Researcher: The site on AriR, a two-component-system connector protein, mixes hydrophobic side chains with acidic and basic ones. A binder has to cover this surface while paying for any charge it takes out of water. The starting design is a helical minibinder of 86 residues.

The target sequence is: MQQTYNFEALHDKELAEHFLNAGKHLSGEVEVLGSAIRCIMLTGDNLSNKEIILQLIHALEITEEPEACDVIRNTLEIVVGFTRDDI

The starting binder is: SYRMALKAEILSLIGELIGLLNEYKYEVAKKGDKAKTRFATRLLEFANNLAKQVKRSESIAELKDEREIVMRLIPLVKRKIRQAKQ

The two are predicted to dock like this:
Amino acid sequence: MQQTYNFEALHDKELAEHFLNAGKHLSGEVEVLGSAIRCIMLTGDNLSNKEIILQLIHALEITEEPEACDVIRNTLEIVVGFTRDDI
Amino acid sequence: SYRMALKAEILSLIGELIGLLNEYKYEVAKKGDKAKTRFATRLLEFANNLAKQVKRSESIAELKDEREIVMRLIPLVKRKIRQAKQ
Repeated sequence: MQQTYNFEALHDKELAEHFLNAGKHLSGEVEVLGSAIRCIMLTGDNLSNKEIILQLIHALEITEEPEACDVIRNTLEIVVGFTRDDI
Repeated sequence: SYRMALKAEILSLIGELIGLLNEYKYEVAKKGDKAKTRFATRLLEFANNLAKQVKRSESIAELKDEREIVMRLIPLVKRKIRQAKQ
């Protein structure tokens, strides 16, 4: 149904490529990242890696299900890996 | 100056975060939880790199973003430590 996320809107093209090339191995992480991107776009904020990190921290704060927390944690881990000197 | 005071505040917060992350890493490593241990290690790398960015930053807006990230991570890691000790 809705498989396309707005990864093209990311300024960090290496981050976008990482998730696009991952295929099935990161399918949950792609959905979590896509949800964070949609939330940022709805508020009118810029799609920076810092804004994505803040959304993922919030998601991790409110999520209780262990499997969902694992996926969000892995997504956050990947994004922070790409954010070192780009912010 | 205001910028220097802001940097000092953020660096102090990063120091607190690093201490908490080392505590979290210890607790989850004791339980053999390799995924959470790797997560803690990556956040430690992120925190150390953030301190370097804060030290060299000339942008108040950048510094405020960095402060917000650290201020949100501190209570998150404190909660994860409590969960890891259960």

What are the comparisons based on?

Modeller: The structures and the effects on binding are all computed, not measured. In the starting model, binder helices 2 and 3 face AriR. Each trial makes a mutation in the current lead, the best design so far, and is compared with it.

Researcher: Binder K80, in helix 3, only grazes target L60. Is K80E predicted to be good or bad for binding?

Modeller: Good, by a large margin, and K80E is carried forward in the current lead. The glutamate forms a salt bridge with target R73. The likely benefit is that an opposite charge replaces a like charge near that arginine.

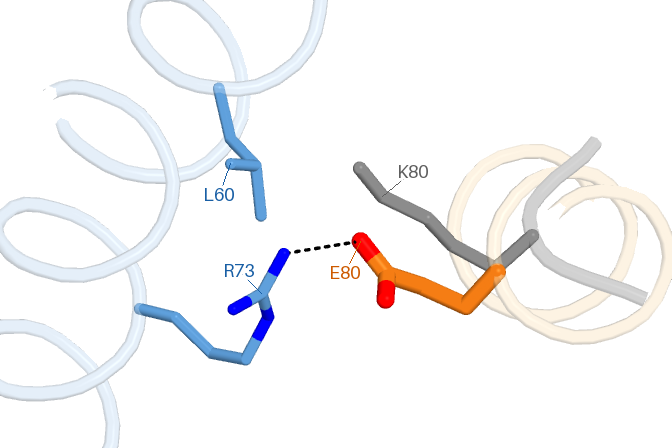
K80E is shown with target L60 and R73, with the old side chain gray, the new one orange and target residues blue. Only one of the repeated predictions is pictured each time, with dashes for its possible hydrogen bonds; the description keeps to bonds found in a majority of the models.

Researcher: Binder F46, in helix 2, rests against target I53, V80 and T83. State whether F46L is predicted to be favourable or unfavourable.

Modeller: Neither; it looks neutral, so F46 stays. Leucine keeps only the V80 contact. Meanwhile binder R42 reaches V80 and binder Q53 hydrogen-bonds to target K50, which may make up for the smaller side chain.

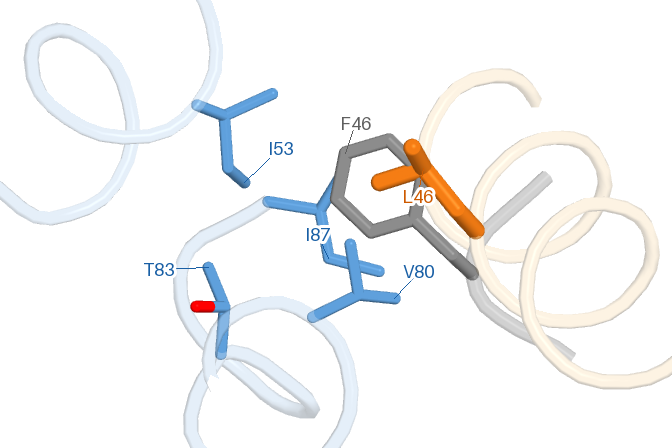
F46L is shown with target I53, V80, T83 and I87.

Researcher: Binder F39, also in helix 2, lies against target R73, L76 and E77. Does F39Q reduce the predicted affinity?

Modeller: Yes, it reduces it. Glutamine still meets R73 and E77 but loses target L76, and binder K36, R72 and R79 lose packing too. A polar amide is probably a poor substitute for a ring that covers a leucine and the carbon stems of its charged neighbours.

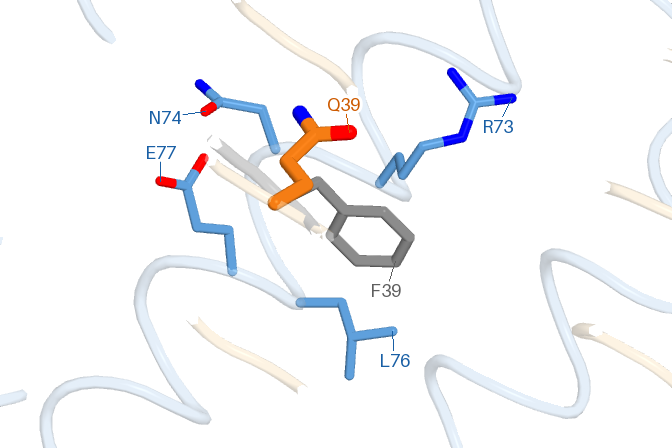
F39Q is shown with target R73, N74, L76 and E77.

Researcher: Binder E68, in helix 3, leans on target L54. Say whether E68F raises predicted binding.

Modeller: It doesn't; modelled binding is flat, and E68 stays. Phenylalanine touches the same leucine and finds no other partner, so the extra hydrophobic surface seems to go unused.

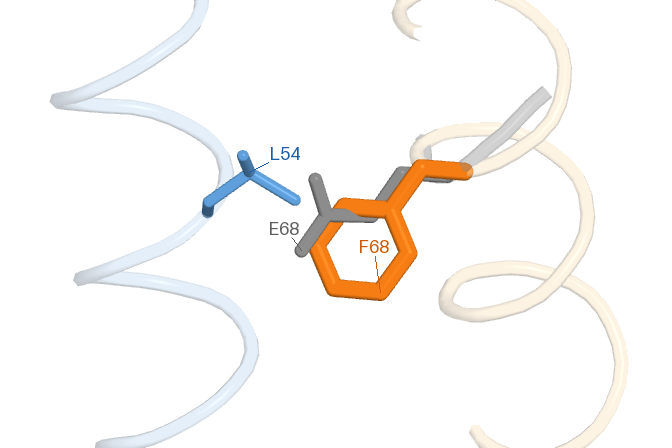
E68F is shown with target L54.

Researcher: In the current lead, binder Q53 in helix 2 sits against target D85. Is Q53N good or bad for predicted binding?

Modeller: Neither good nor bad. The shorter asparagine only brushes D85 and I87, which suggests that this contact with the target's loop contributes little.

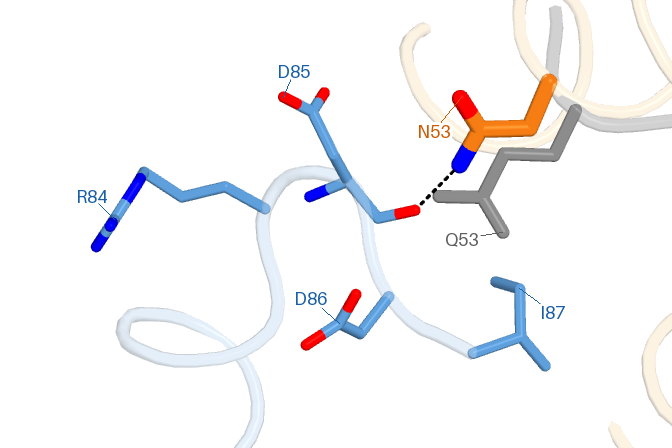
Q53N is shown with target R84, D85, D86 and I87.

Researcher: Binder I69, in helix 3, nestles against target K50 and L54. State whether I69D is expected to be favourable or unfavourable.

Modeller: Strongly unfavourable. Aspartate keeps L54 but loses K50, and contacts shift elsewhere: binder F46 leaves target V80 and T83, and binder E68 leaves L54, while binder F39 and R42 gain packing. The likely cost is putting a charge where a nonpolar side chain fits, partly shielded from water.

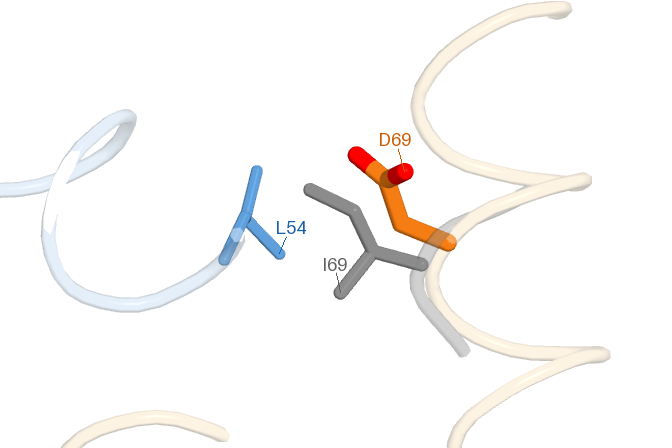
I69D is shown with target L54, with the old binder laid onto the new pose.

Researcher: Binder E80 has its salt bridge to target R73. Does E80D reduce the predicted affinity?

Modeller: No, it leaves it about as is, and E80 stays. Aspartate keeps the bridge. Among other shifts, binder K36 pairs with target D70, while binder R79 comes near the like charge of R73. Negative charge appears to matter more than length at position 80.

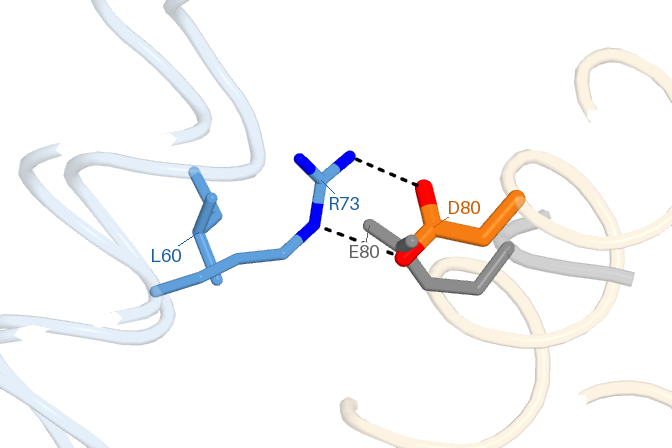
E80D is shown with target L60 and R73.

Researcher: Binder L43, in helix 2, contacts target V80. Say whether L43Q raises predicted binding.

Modeller: It doesn't; it lowers it sharply. Glutamine still touches V80, so the contacts alone don't explain the drop. One possibility is that the amide is buried without hydrogen-bond partners, a cost leucine doesn't pay.

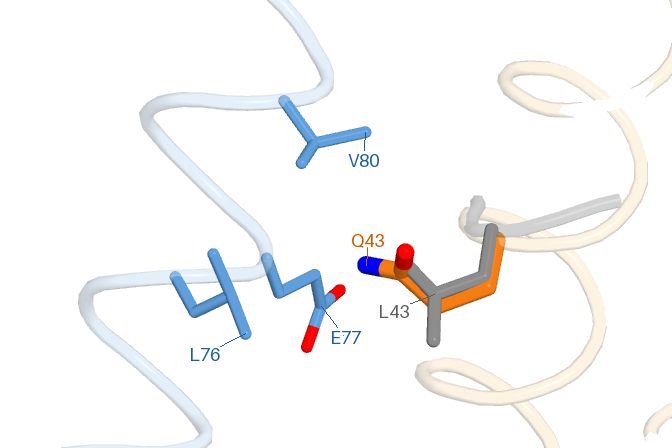
L43Q is shown with target L76, E77 and V80.

Researcher: Back to binder I69, against target K50 and L54. Is I69E predicted to be good or bad for binding?

Modeller: Very bad. Glutamate reaches both residues, though it forms no salt bridge with K50, and binder F46 loses target T83. Since both acids fare badly despite their different reach, the loss of hydrophobic character is the likelier cause. A nearby lysine doesn't guarantee that an acid will suit.

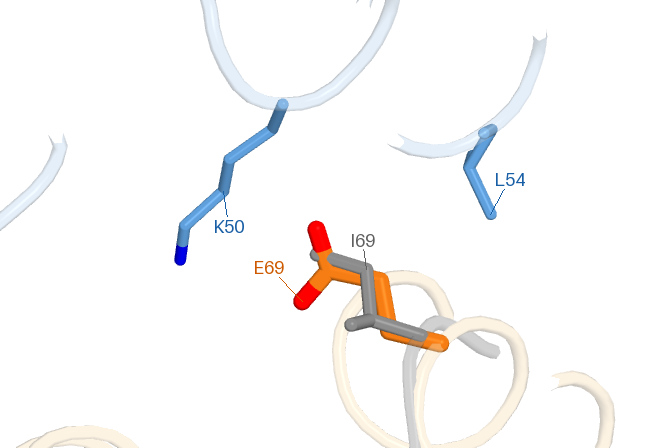
I69E is shown with target K50 and L54.

Researcher: Binder K36, in helix 2, lies against target R73, bringing like charges close. State whether K36L is favourable or unfavourable in the predictions.

Modeller: Neither; it looks neutral. Leucine keeps the R73 contact without the charge. Any repulsion it relieves is probably mild, perhaps because water screens it.

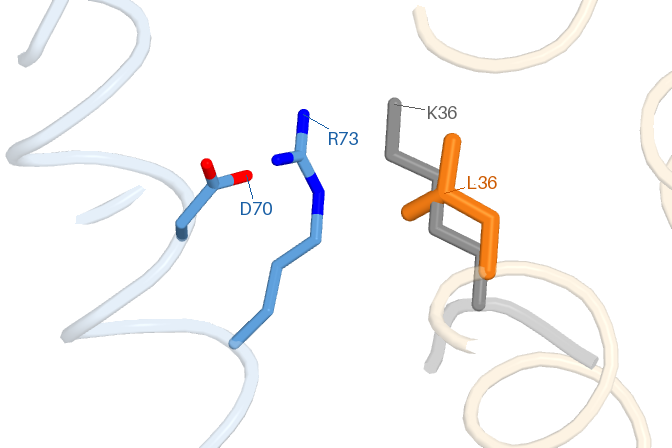
K36L is shown with target D70 and R73.

Researcher: The ring of binder F39 still covers target R73, L76 and E77. Does F39R reduce the computed affinity?

Modeller: Yes, it reduces it greatly. The variant cannot be placed reliably on the target, so there are no new contacts to interpret. Together with F39Q, this suggests that the position needs a nonpolar face, and arginine may also be repelled by R73.

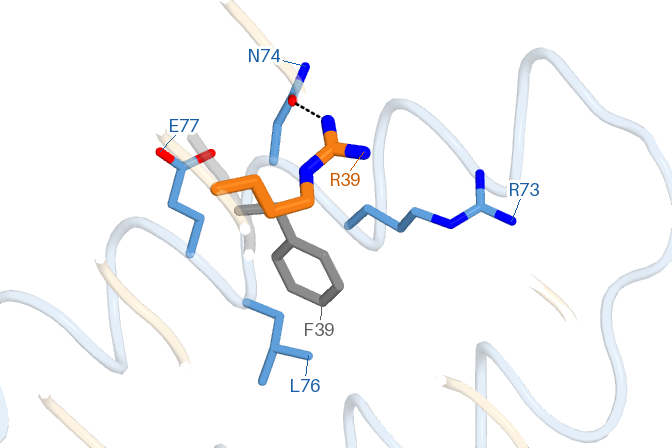
F39R is shown with target R73, N74, L76 and E77.

Researcher: Binder R56, in helix 2, makes only glancing contact with target D85 and D86. Say whether R56K raises modelled binding.

Modeller: It doesn't; the prediction is flat. Lysine just skims D86. Keeping the charge at such a loose contact presumably changes little.

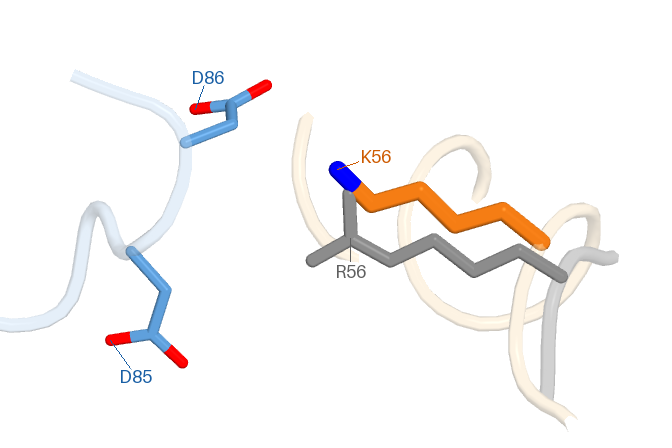
R56K is shown with target D85 and D86.

Researcher: Binder L73, in helix 3, presses against target I57. Is L73K good or bad for predicted binding?

Modeller: Bad, by a wide margin. No trustworthy bound arrangement emerges, so the lysine's contacts are unknown. A plausible reason is that it brings a charge into a snug hydrophobic contact.

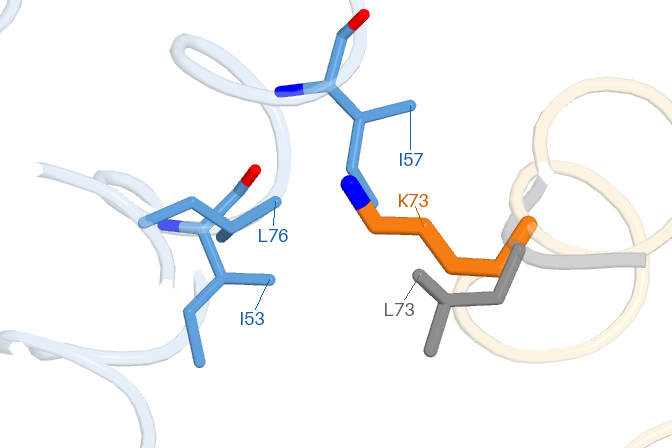
L73K is shown with target I53, I57 and L76, with the variant laid onto the earlier design's pose.

Researcher: Binder D65, in helix 3, scarcely reaches target K50. State whether D65Q is predicted to be favourable or unfavourable.

Modeller: Favourable, so the current lead now carries K80E+D65Q. Glutamine lies along K50 and hydrogen-bonds to target E51. Binder Q53 also gains a hydrogen bond to K50, while binder R72 and R79 lose some packing. The longer, neutral side chain probably helps because it can donate a hydrogen bond to an acid that aspartate would repel.

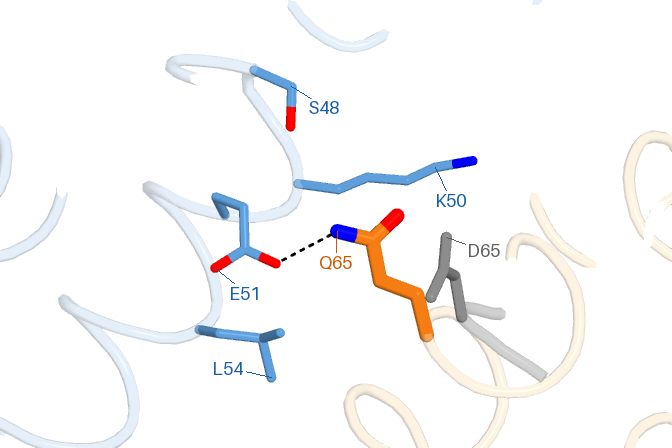
D65Q is shown with target S48, K50, E51 and L54.

Researcher: In this lead, binder L73 still rests on target I57. Does L73Y reduce the predicted affinity?

Modeller: Yes, it reduces it severely. Yet tyrosine touches target I53, I57 and L76, and binder E62 gains a salt bridge to target K50, so the contacts don't account for the result. The ring may crowd the site or bury its hydroxyl. Like lysine, tyrosine is longer and more polar than leucine.

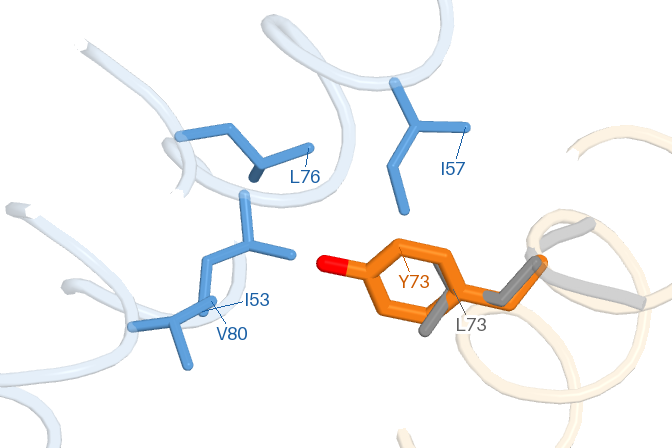
L73Y is shown with target I53, I57, L76 and V80.

Researcher: Binder Q65 lies along target K50 and hydrogen-bonds to E51. Say whether Q65M raises predicted binding.

Modeller: It doesn't; computed binding is flat, so Q65 stays. Methionine gives up the hydrogen bond but fits against target K50, E51 and L54. Packing seems able to stand in for that bond, so length and the absence of negative charge may be what count here.

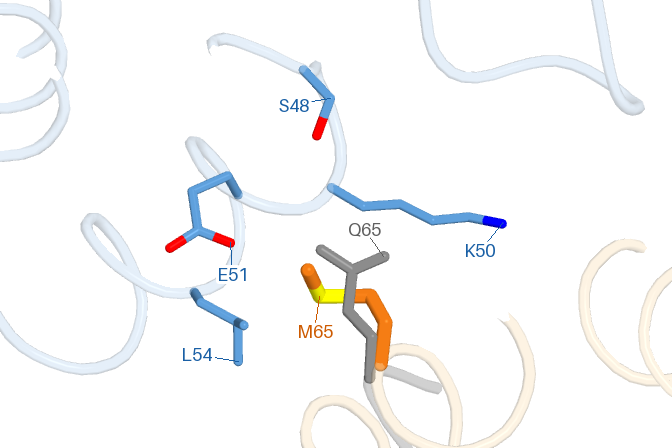
Q65M is shown with target S48, K50, E51 and L54.

Researcher: In the current lead, binder R56 now forms a salt bridge with target D85. In this setting, is R56K predicted to be good or bad?

Modeller: Neither good nor bad. Lysine loses the bridge and only lightly touches target D85 and I87. That pairing is probably worth little, as is common for salt bridges open to water.

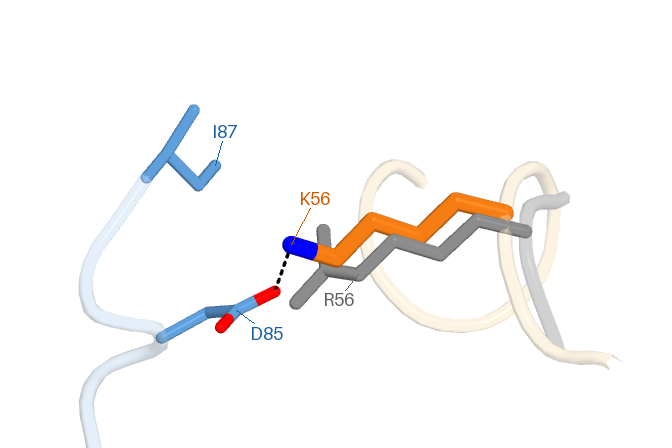
R56K is shown with target D85 and I87.

Researcher: Binder R79, in helix 3, hydrogen-bonds to the backbone of target L60 and E61. State whether R79K is favourable or unfavourable for modelled binding.

Modeller: Neither; it looks neutral, and R79 stays. Lysine loses those bonds and only grazes target L60, E61 and T63, so the backbone bonds appear dispensable, at least when the charge is kept.

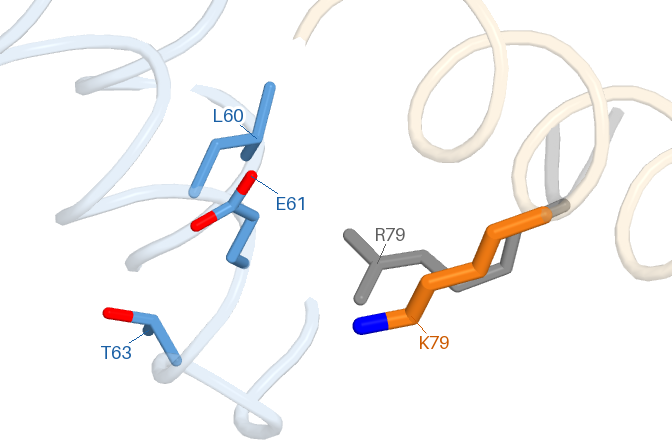
R79K is shown with target L60, E61 and T63.

Researcher: Which design comes out best overall?

Modeller: The one carrying K80E+D65Q. It is predicted to bind far better than the start, and its interface is modelled with confidence.

Its sequence is: SYRMALKAEILSLIGELIGLLNEYKYEVAKKGDKAKTRFATRLLEFANNLAKQVKRSESIAELKQEREIVMRLIPLVKREIRQAKQ

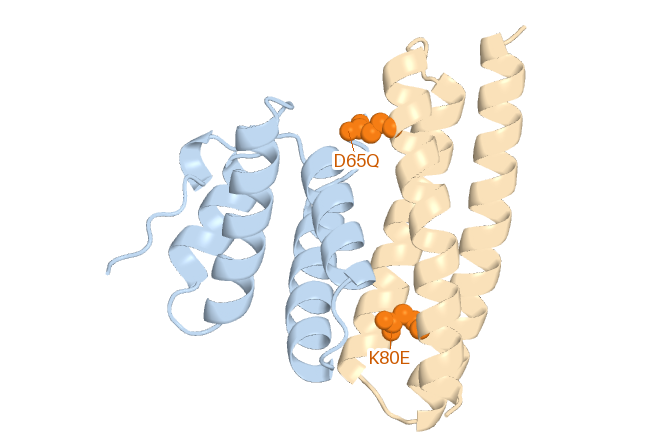
The whole final complex is shown with the target pale blue, the binder pale orange and the side chains changed by K80E+D65Q as orange spheres.

Researcher: What does this target want from a binder?

Modeller: The predictions favour a hydrophobic centre made of binder F39 and L43 in helix 2 and I69 and L73 in helix 3, covering target L76, V80, L54 and I57 respectively. That means keeping the aromatic ring at 39 and branched aliphatic side chains at the others. Around this centre, they favour an acid at binder position 80, either glutamate or aspartate, to pair with target R73. At binder position 65 they favour a longer, uncharged side chain, glutamine or methionine, against target K50 and E51.

Binder positions 36, 46, 53, 56, 68 and 79 tolerate the mutations tried, with no predicted gain. The things to avoid are lysine at 80, aspartate at 65 and, above all, polar or charged groups in the centre. That includes tyrosine at 73, which touches more of the target and is still predicted to bind far worse.